# Fitting a helical minibinder to the helix-turn-helix domain of Vfr

The site poses a problem of mixed chemistry: leucines, a phenylalanine and several glycines lie among charged and polar side chains. A binder has to cover the nonpolar surface while making up for any water it strips from polar groups. The target is the Crp-type helix-turn-helix domain of Vfr, a cAMP-activated global transcriptional regulator from Pseudomonas aeruginosa. All structures and binding outcomes here are predictions from modelled complexes, not measurements.

Target sequence: LDVTGRVARTLLDLCQQPDAMTHPDGMQIKITRQEIGRIVGCSREMVGRVLKSLEEQGLVHVKGKTMVVFGTR

Starting minibinder, 90 residues: MSFKKLLRKAKKTARKVKRLVRLLKKRPELASNSTLVLLELLLLRMRSIIRKAREGADEKVLMRQMRKTVKAANAEIAEAEREIAEKEAQ

Folding the sequences together gives this model.
């Protein structure tokens, strides 16, 4: 099961949507871990673990229901 | 390491990431989808950092971002190369 890749791809797809906002370091999107879990087909807790890993790698910053996906702008 | 030296390393690493992304898009059976998507994210991040360096942004902030991103990129390059070697041995 490729949860990390499916979450990361979902974030990239959301950055392409018209409601995504520009940010100096990338694109800002509004979505919850629960919503990502429904899209990807995994638990909210698993999404949380993946997002933490991506944040540790410096690829996203998560704050509440928003996140910045770096380099996407 | 100096800013100039780190920037050269980041550019070299970004070129290697780019080559791997191109290969895996052409031959997706060689590595996991997670590996490809992580390399794509890393490439976007590295390109953004390199562009900011050319524009004269704060070197201290950029060095921290470059060190972190290069470290993550090298780890993912190693994982991609391991997966490719494993598939080609089959």
């Amino acid at each position: 099961l490729d949860v990390t890749g499916r979450v990361a791809r979902t974030l990239l797809d959301l950055c392409q949507q018209p409601d995504a906002m520009t940010h100096p370091d990338g694109m800002q999107i509004k979505i919850t871990r629960q919503e990502i879990g429904r899209i990807v087909g995994c638990s909210r807790e698993m999404v949380g673990r993946v997002l933490k890993s991506l944040e540790e790698q410096g690829l996203v910053h998560v704050k509440g229901k928003t996140m910045v996906v770096f380099g996407t702008r | 390491m100096s800013f100039k030296k780190l920037l050269r390393k980041a550019k070299k690493t970004a070129r290697k990431v780019k080559r791997l992304v191109r290969l895996l898009k052409k031959r997706p059976e060689l590595a996991s989808n997670s590996t490809l998507v992580l390399l794509e994210l890393l490439l976007l991040r590295m390109r953004s950092i390199i562009r900011k360096a050319r524009e004269g942004a704060d070197e201290k902030v950029l060095m921290r971002q470059m060190r972190k991103t290069v470290k993550a990129a090298n780890a993912e390059i190693a994982e991609a190369e391991r997966e490719i070697a494993e598939k080609e041995a089959q």

The binder's second helix supplies most of the starting interface, running from target D2, across L12 and L59, to F70 and D25. Its third helix meets target Q57 and G58. Each variant is made from the best design so far and compared with it.

## L42A

With L42A, predicted binding deteriorates sharply versus the starting design. Binder L42, on the second helix, rests against target L59. With alanine there, the model cannot place the binder reliably, so there are no new contacts to read. A methyl group is probably too short to cover that leucine, and L42 stays.

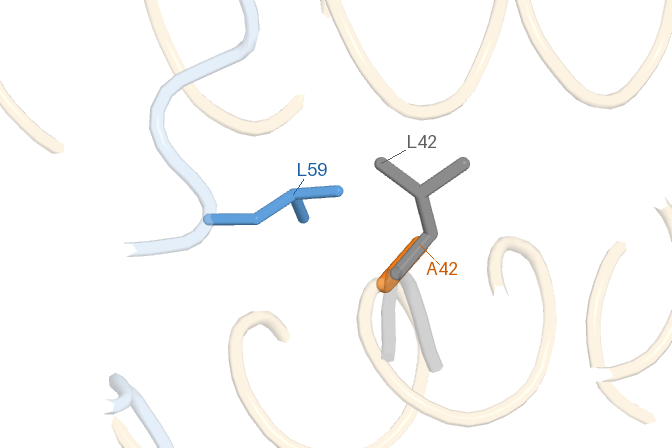
L42A beside target L59, with the old side chain in gray, the new one in orange and the target in blue. Dashes in these pictures mark polar contacts in a single prediction; some don't hold up in repeat predictions, and the text doesn't count them.

## R45V

Computed against the starting design, R45V is strongly negative for binding. Binder R45, about a turn further along, lies against target F70. Valine still touches F70 and adds target L59, but binder E40 loses its salt bridge to target R9, and binder V37 loses contact with that arginine too. A short side chain branched at the beta carbon may seat the helix differently, at a cost elsewhere. Arginine is retained.

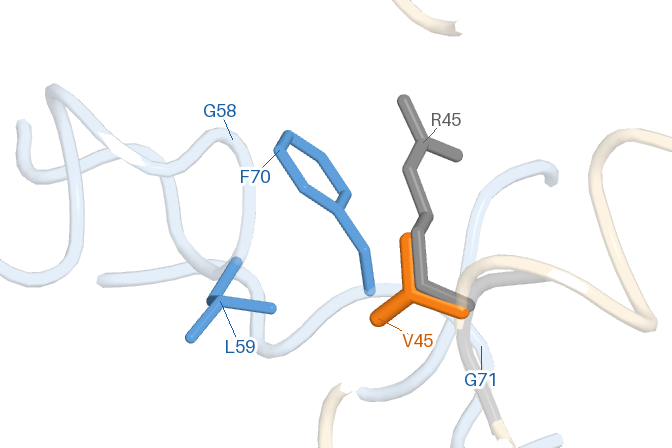
R45V with target G58, L59, F70 and G71.

## L41M and L42Q

The L41M and L42Q variant is a keeper, predicted to bind the target better. Binder L41 touches target L12 and L59, and the longer, more flexible methionine keeps both while also reaching A8. At binder position 42, glutamine preserves the contact with target L59 and adds a hydrogen bond to target Q57, which plausibly suits a border between nonpolar and polar surface. Either change could account for the gain, and both are carried forward.

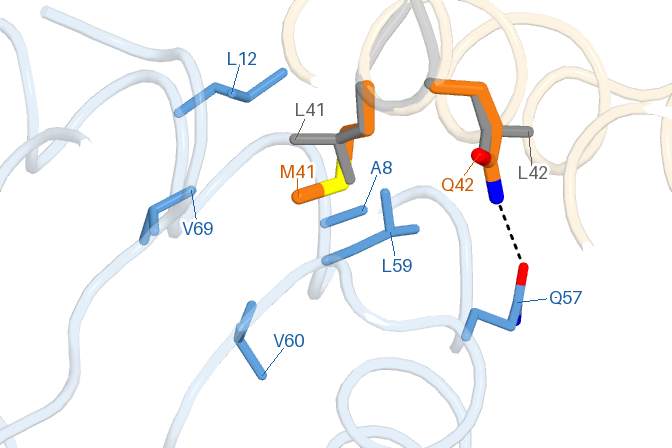
L41M and L42Q among target A8, L12, Q57 and L59.

## S34K

For S34K, the predicted binding verdict is unfavorable. Binder S34, near the start of the second helix, hydrogen bonds to target D2 through both backbone and side chain, and also to the backbone of target G5. Lysine leans on target T4 but keeps only the backbone bond to D2, and binder Q42 loses its bond to target Q57. A small hydroxyl seems to fit these close polar partners better than a long, charged chain, so serine stays.

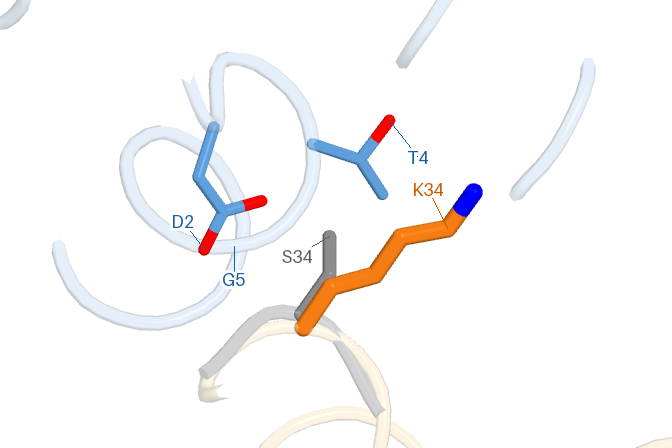
S34K next to target D2, T4 and G5.

## S34T and R45I

S34T and R45I on the binder bring predicted binding down versus the best design so far. Threonine retains a hydroxyl and bonds to target D2 and G5, but the bond from its backbone to D2 is gone. Isoleucine touches target L59 and F70 but cannot replace the hydrogen bond that binder R45 now makes to the backbone of target G58. Binder N33 also loses its bond to D2, and binder M41 its contact with target A8. Both new residues are beta-branched and may sit awkwardly in the helix, though their effects cannot be separated. Neither is kept.

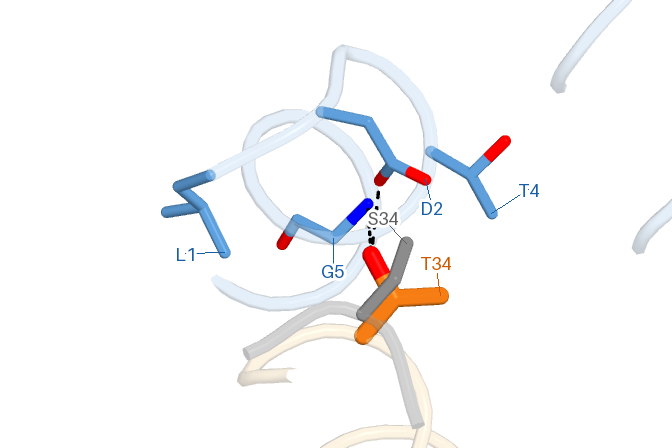
S34T with target L1, D2, T4 and G5.

## M41I

With M41I, modelled binding deteriorates greatly versus the best design so far. Binder M41 lies among target A8, L12 and L59, whereas the isoleucine variant has no dependable docked arrangement. Since leucine and methionine both support a complex, hydrophobicity alone appears insufficient. Branching next to the backbone probably puts bulk where this patch cannot take it. Methionine remains.

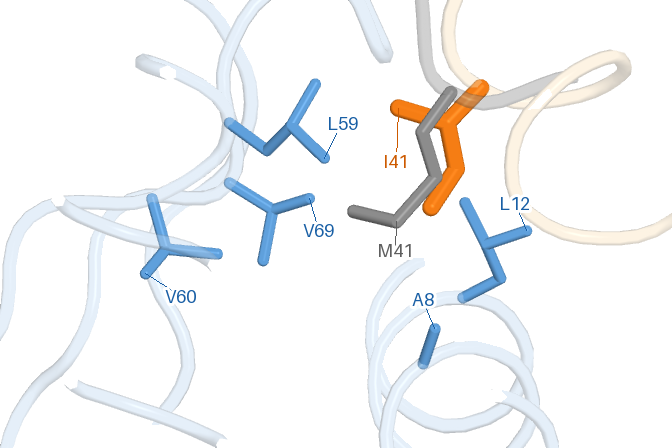
M41I facing target A8, L12, L59, V60 and V69.

## R45Y and K52Y

Computed against the best design so far, R45Y with K52Y is strongly negative for binding. Binder R45 bonds to the backbone of target G58 and touches F70, while binder K52, further along the same helix, pairs with target D25 and bonds to the backbone of P24. The tyrosines remove both positive charges and replace flexible chains with rigid rings. The resulting placement is too uncertain to show which loss matters, and the pair is dropped.

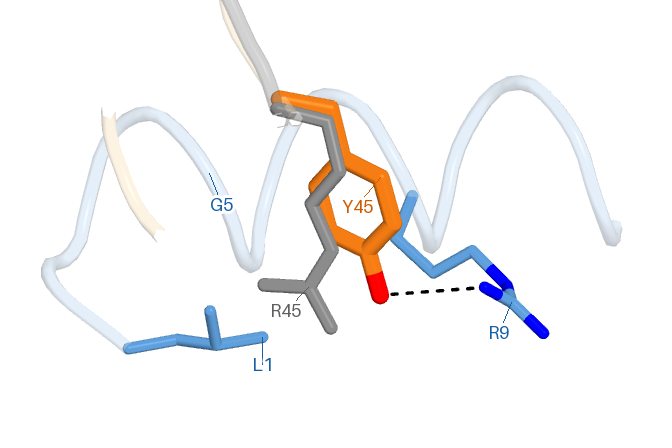
R45Y, with the old binder laid onto the new pose and target L1, G5 and R9 drawn.

## S34L and Q42F

The S34L and Q42F variant is one to drop, as it is expected to bind worse. Leucine touches target D2 and T4 but makes none of serine's hydrogen bonds, and neighboring binder N33 loses its bond to D2. Phenylalanine keeps the contact with target L59 while giving up the bond to Q57. Covering the D2 carboxylate while removing its partners is a likely cost, although phenylalanine may contribute.

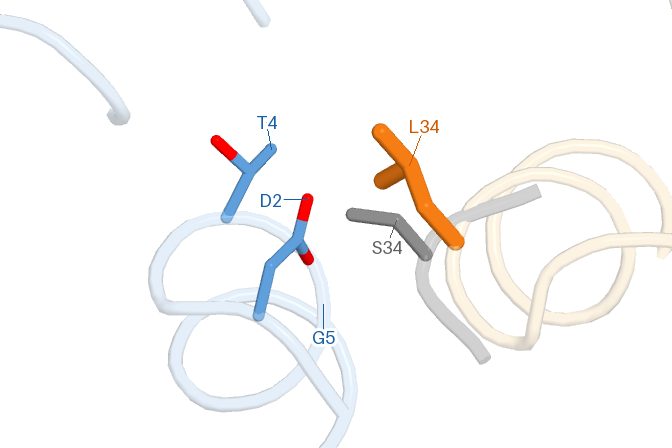
S34L alongside target D2, T4 and G5.

## L36F

Looking at L36F, the predicted binding verdict is slightly favorable. Binder L36, on the second helix, has no consistent contact with the target, and phenylalanine only grazes target R9. An aromatic ring can interact favorably with arginine's guanidinium group, but such a faint contact makes that a tentative explanation. F36 is carried forward.

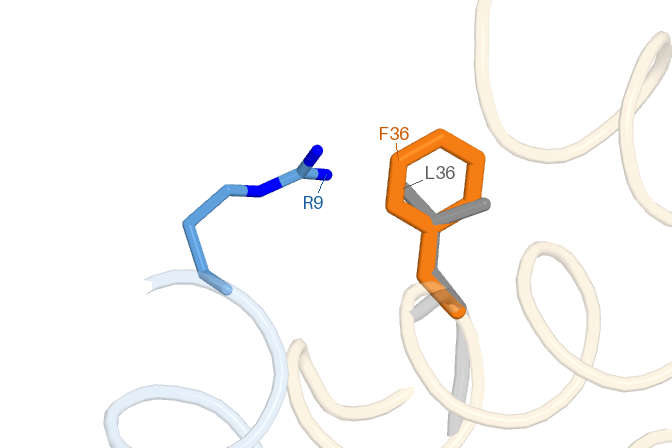
L36F near target R9.

## E40Q and R45L

E40Q and R45L on the binder leave predicted binding about flat. At binder position 40, the salt bridge to target R9 becomes a hydrogen bond. Leucine at 45 keeps the contact with target F70 but loses the bond to the G58 backbone, and a few contacts lapse elsewhere. Neither charge looks indispensable in this combination. Leucine may fit where valine does not because it branches further from the backbone, though the two are tested in different backgrounds. With no gain, E40 and R45 stay.

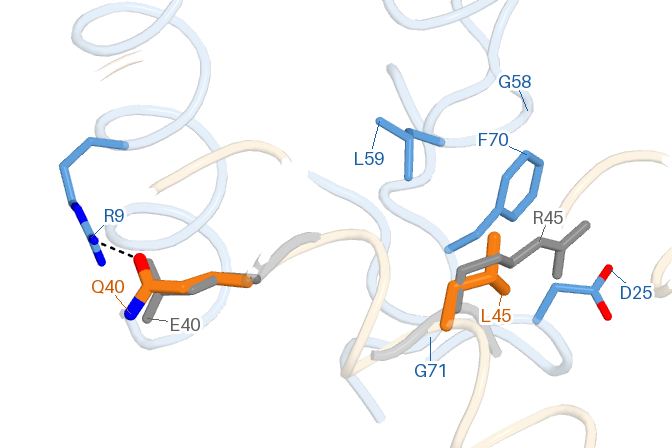
R45L and E40Q with target R9, G58, L59 and F70.

## N33L, L44K and K68I

With N33L, L44K and K68I, predicted binding holds roughly steady versus the best design so far. Binder N33 hydrogen bonds to target D2; leucine does so through its backbone and also touches target G5 and R6. Lysine at 44 keeps leucine's contact with target G71 and adds L12, presumably using its hydrocarbon stem. On the third helix, binder K68 rests on target G58, whereas isoleucine only brushes E56 through G58. Losses at binder V37, L38 and Q42 may offset the additions, and none of the changes is kept.

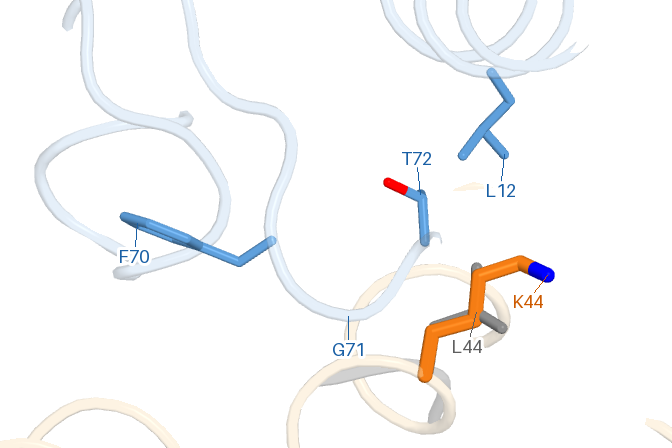
L44K beside target L12, F70, G71 and T72.

## F36W, L38N and Q42F

The computed outcome for F36W, L38N and Q42F is strongly negative for binding. Tryptophan, like phenylalanine before it, only skims target R9. Binder L38 sits against target T4, but asparagine makes just glancing contacts with target A8, L54, Q57 and L59, a mostly nonpolar setting that may suit an amide poorly. Binder F42 again touches L59 without bonding to Q57, and binder R51 comes close to the like charge of target R73. No single change can be blamed, and all are discarded.

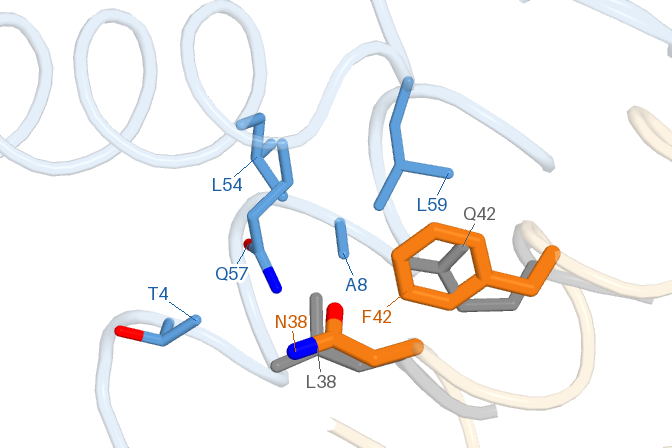
L38N and Q42F among target T4, A8, L54, Q57 and L59.

## L44R and R45A

The L44R and R45A variant is dropped, with weaker predicted binding. Arginine at binder position 44 touches target G71, as leucine does. Alanine at 45 loses the bond to the target G58 backbone and scarcely reaches F70, while binder K52 loses its bond to target P24. A new bond from binder Q65 to G58 apparently does not compensate. The likeliest reading is that position 45 needs more reach than alanine offers.

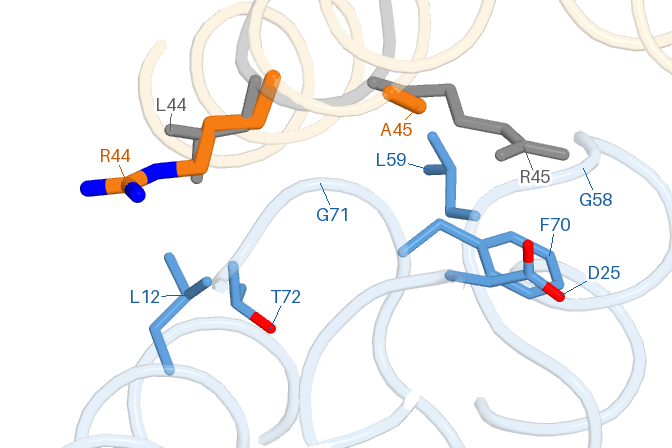
R45A and L44R with target L12, G58, L59, F70 and G71.

## F36D, L38S and E40Q

For F36D, L38S and E40Q, the predicted binding verdict is strongly unfavorable. Together they remove the ring near target R9, the leucine against target T4 and the salt bridge to R9, and the model finds no trustworthy placement. E40Q is tolerated alongside R45L, which points tentatively to the other two changes. Aspartate and serine also favor helices less than the residues they replace. The best design so far stands.

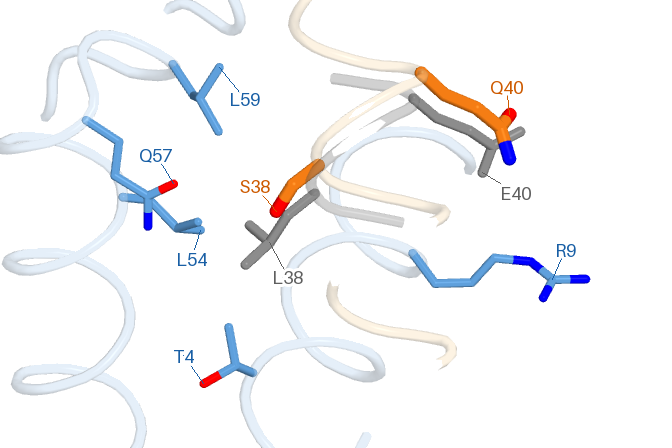
L38S and E40Q with target T4, R9, L54, Q57 and L59.

## M46H, K68V and T69I

M46H, K68V and T69I on the binder bring predicted binding up versus the best design so far. Neither methionine nor histidine at position 46, on the second helix, makes a lasting target contact. On the third helix, valine trades lysine's contact with target G58 for a light touch on E56, Q57 and G58. Isoleucine just reaches target Q57 and G58, where threonine has no stable contact. Binder Q42 loses its bond to Q57. These contacts do not explain the gain, and all three changes are kept as a set.

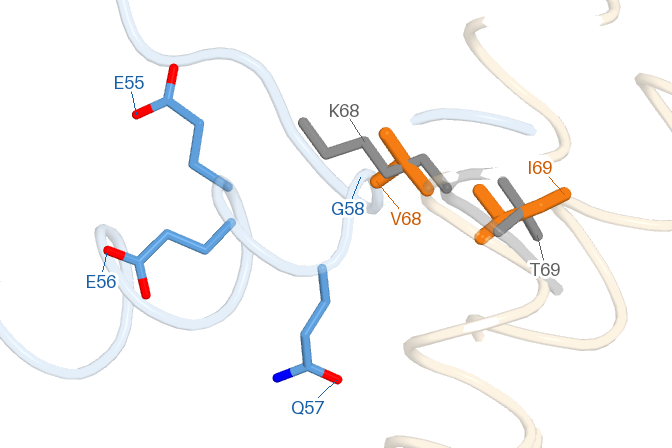
K68V and T69I opposite target E55, E56, Q57 and G58.

## The design with L36F, L41M, L42Q, M46H, K68V and T69I

This last variant is the best overall. It is predicted to bind far better than the start, with a confidently modelled interface.

Final sequence: MSFKKLLRKAKKTARKVKRLVRLLKKRPELASNSTFVLLEMQLLRHRSIIRKAREGADEKVLMRQMRVIVKAANAEIAEAEREIAEKEAQ

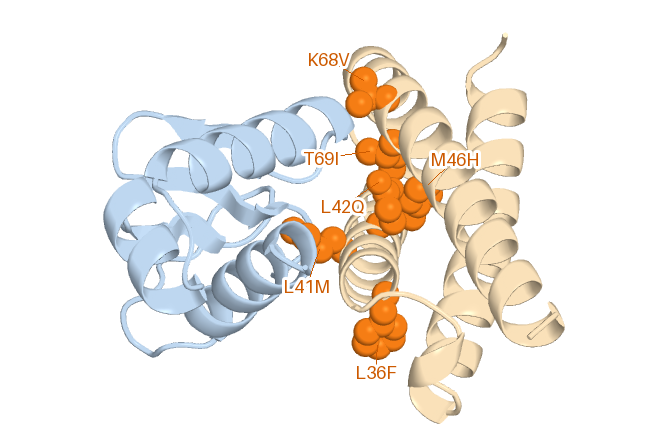
The whole final complex, with the target in pale blue, the binder in pale orange and the side chains that differ from the start as orange spheres.

## What this target wants from a binder

The predictions favor a helix with a nonpolar middle and polar contacts at both ends. In the middle, binder V37 and L38 cover the target helix from T4 to R9, and a flexible M41 reaches target A8, L12 and L59. Binder position 42 needs enough length to meet L59, as glutamine or leucine has; the bond to target Q57 appears optional. Position 45 favors a side chain that reaches target F70, with arginine also bonding to the G58 backbone and leucine tolerated in one combination.

At one end, the models favor serine at binder position 34, bonded to target D2 and G5. At the other, binder K52 pairs with target D25, while E40 pairs with target R9 along the flank, though neither charge is tested alone. Phenylalanine at binder position 36 helps slightly, and H46, V68 and I69 help as a group.

The predictions argue against lysine at binder position 34, isoleucine at 41, alanine at 42 and valine at 45. Less directly, combined changes warn against leucine at 34, small polar residues at 38, and aromatic rings at 42, 45 and 52.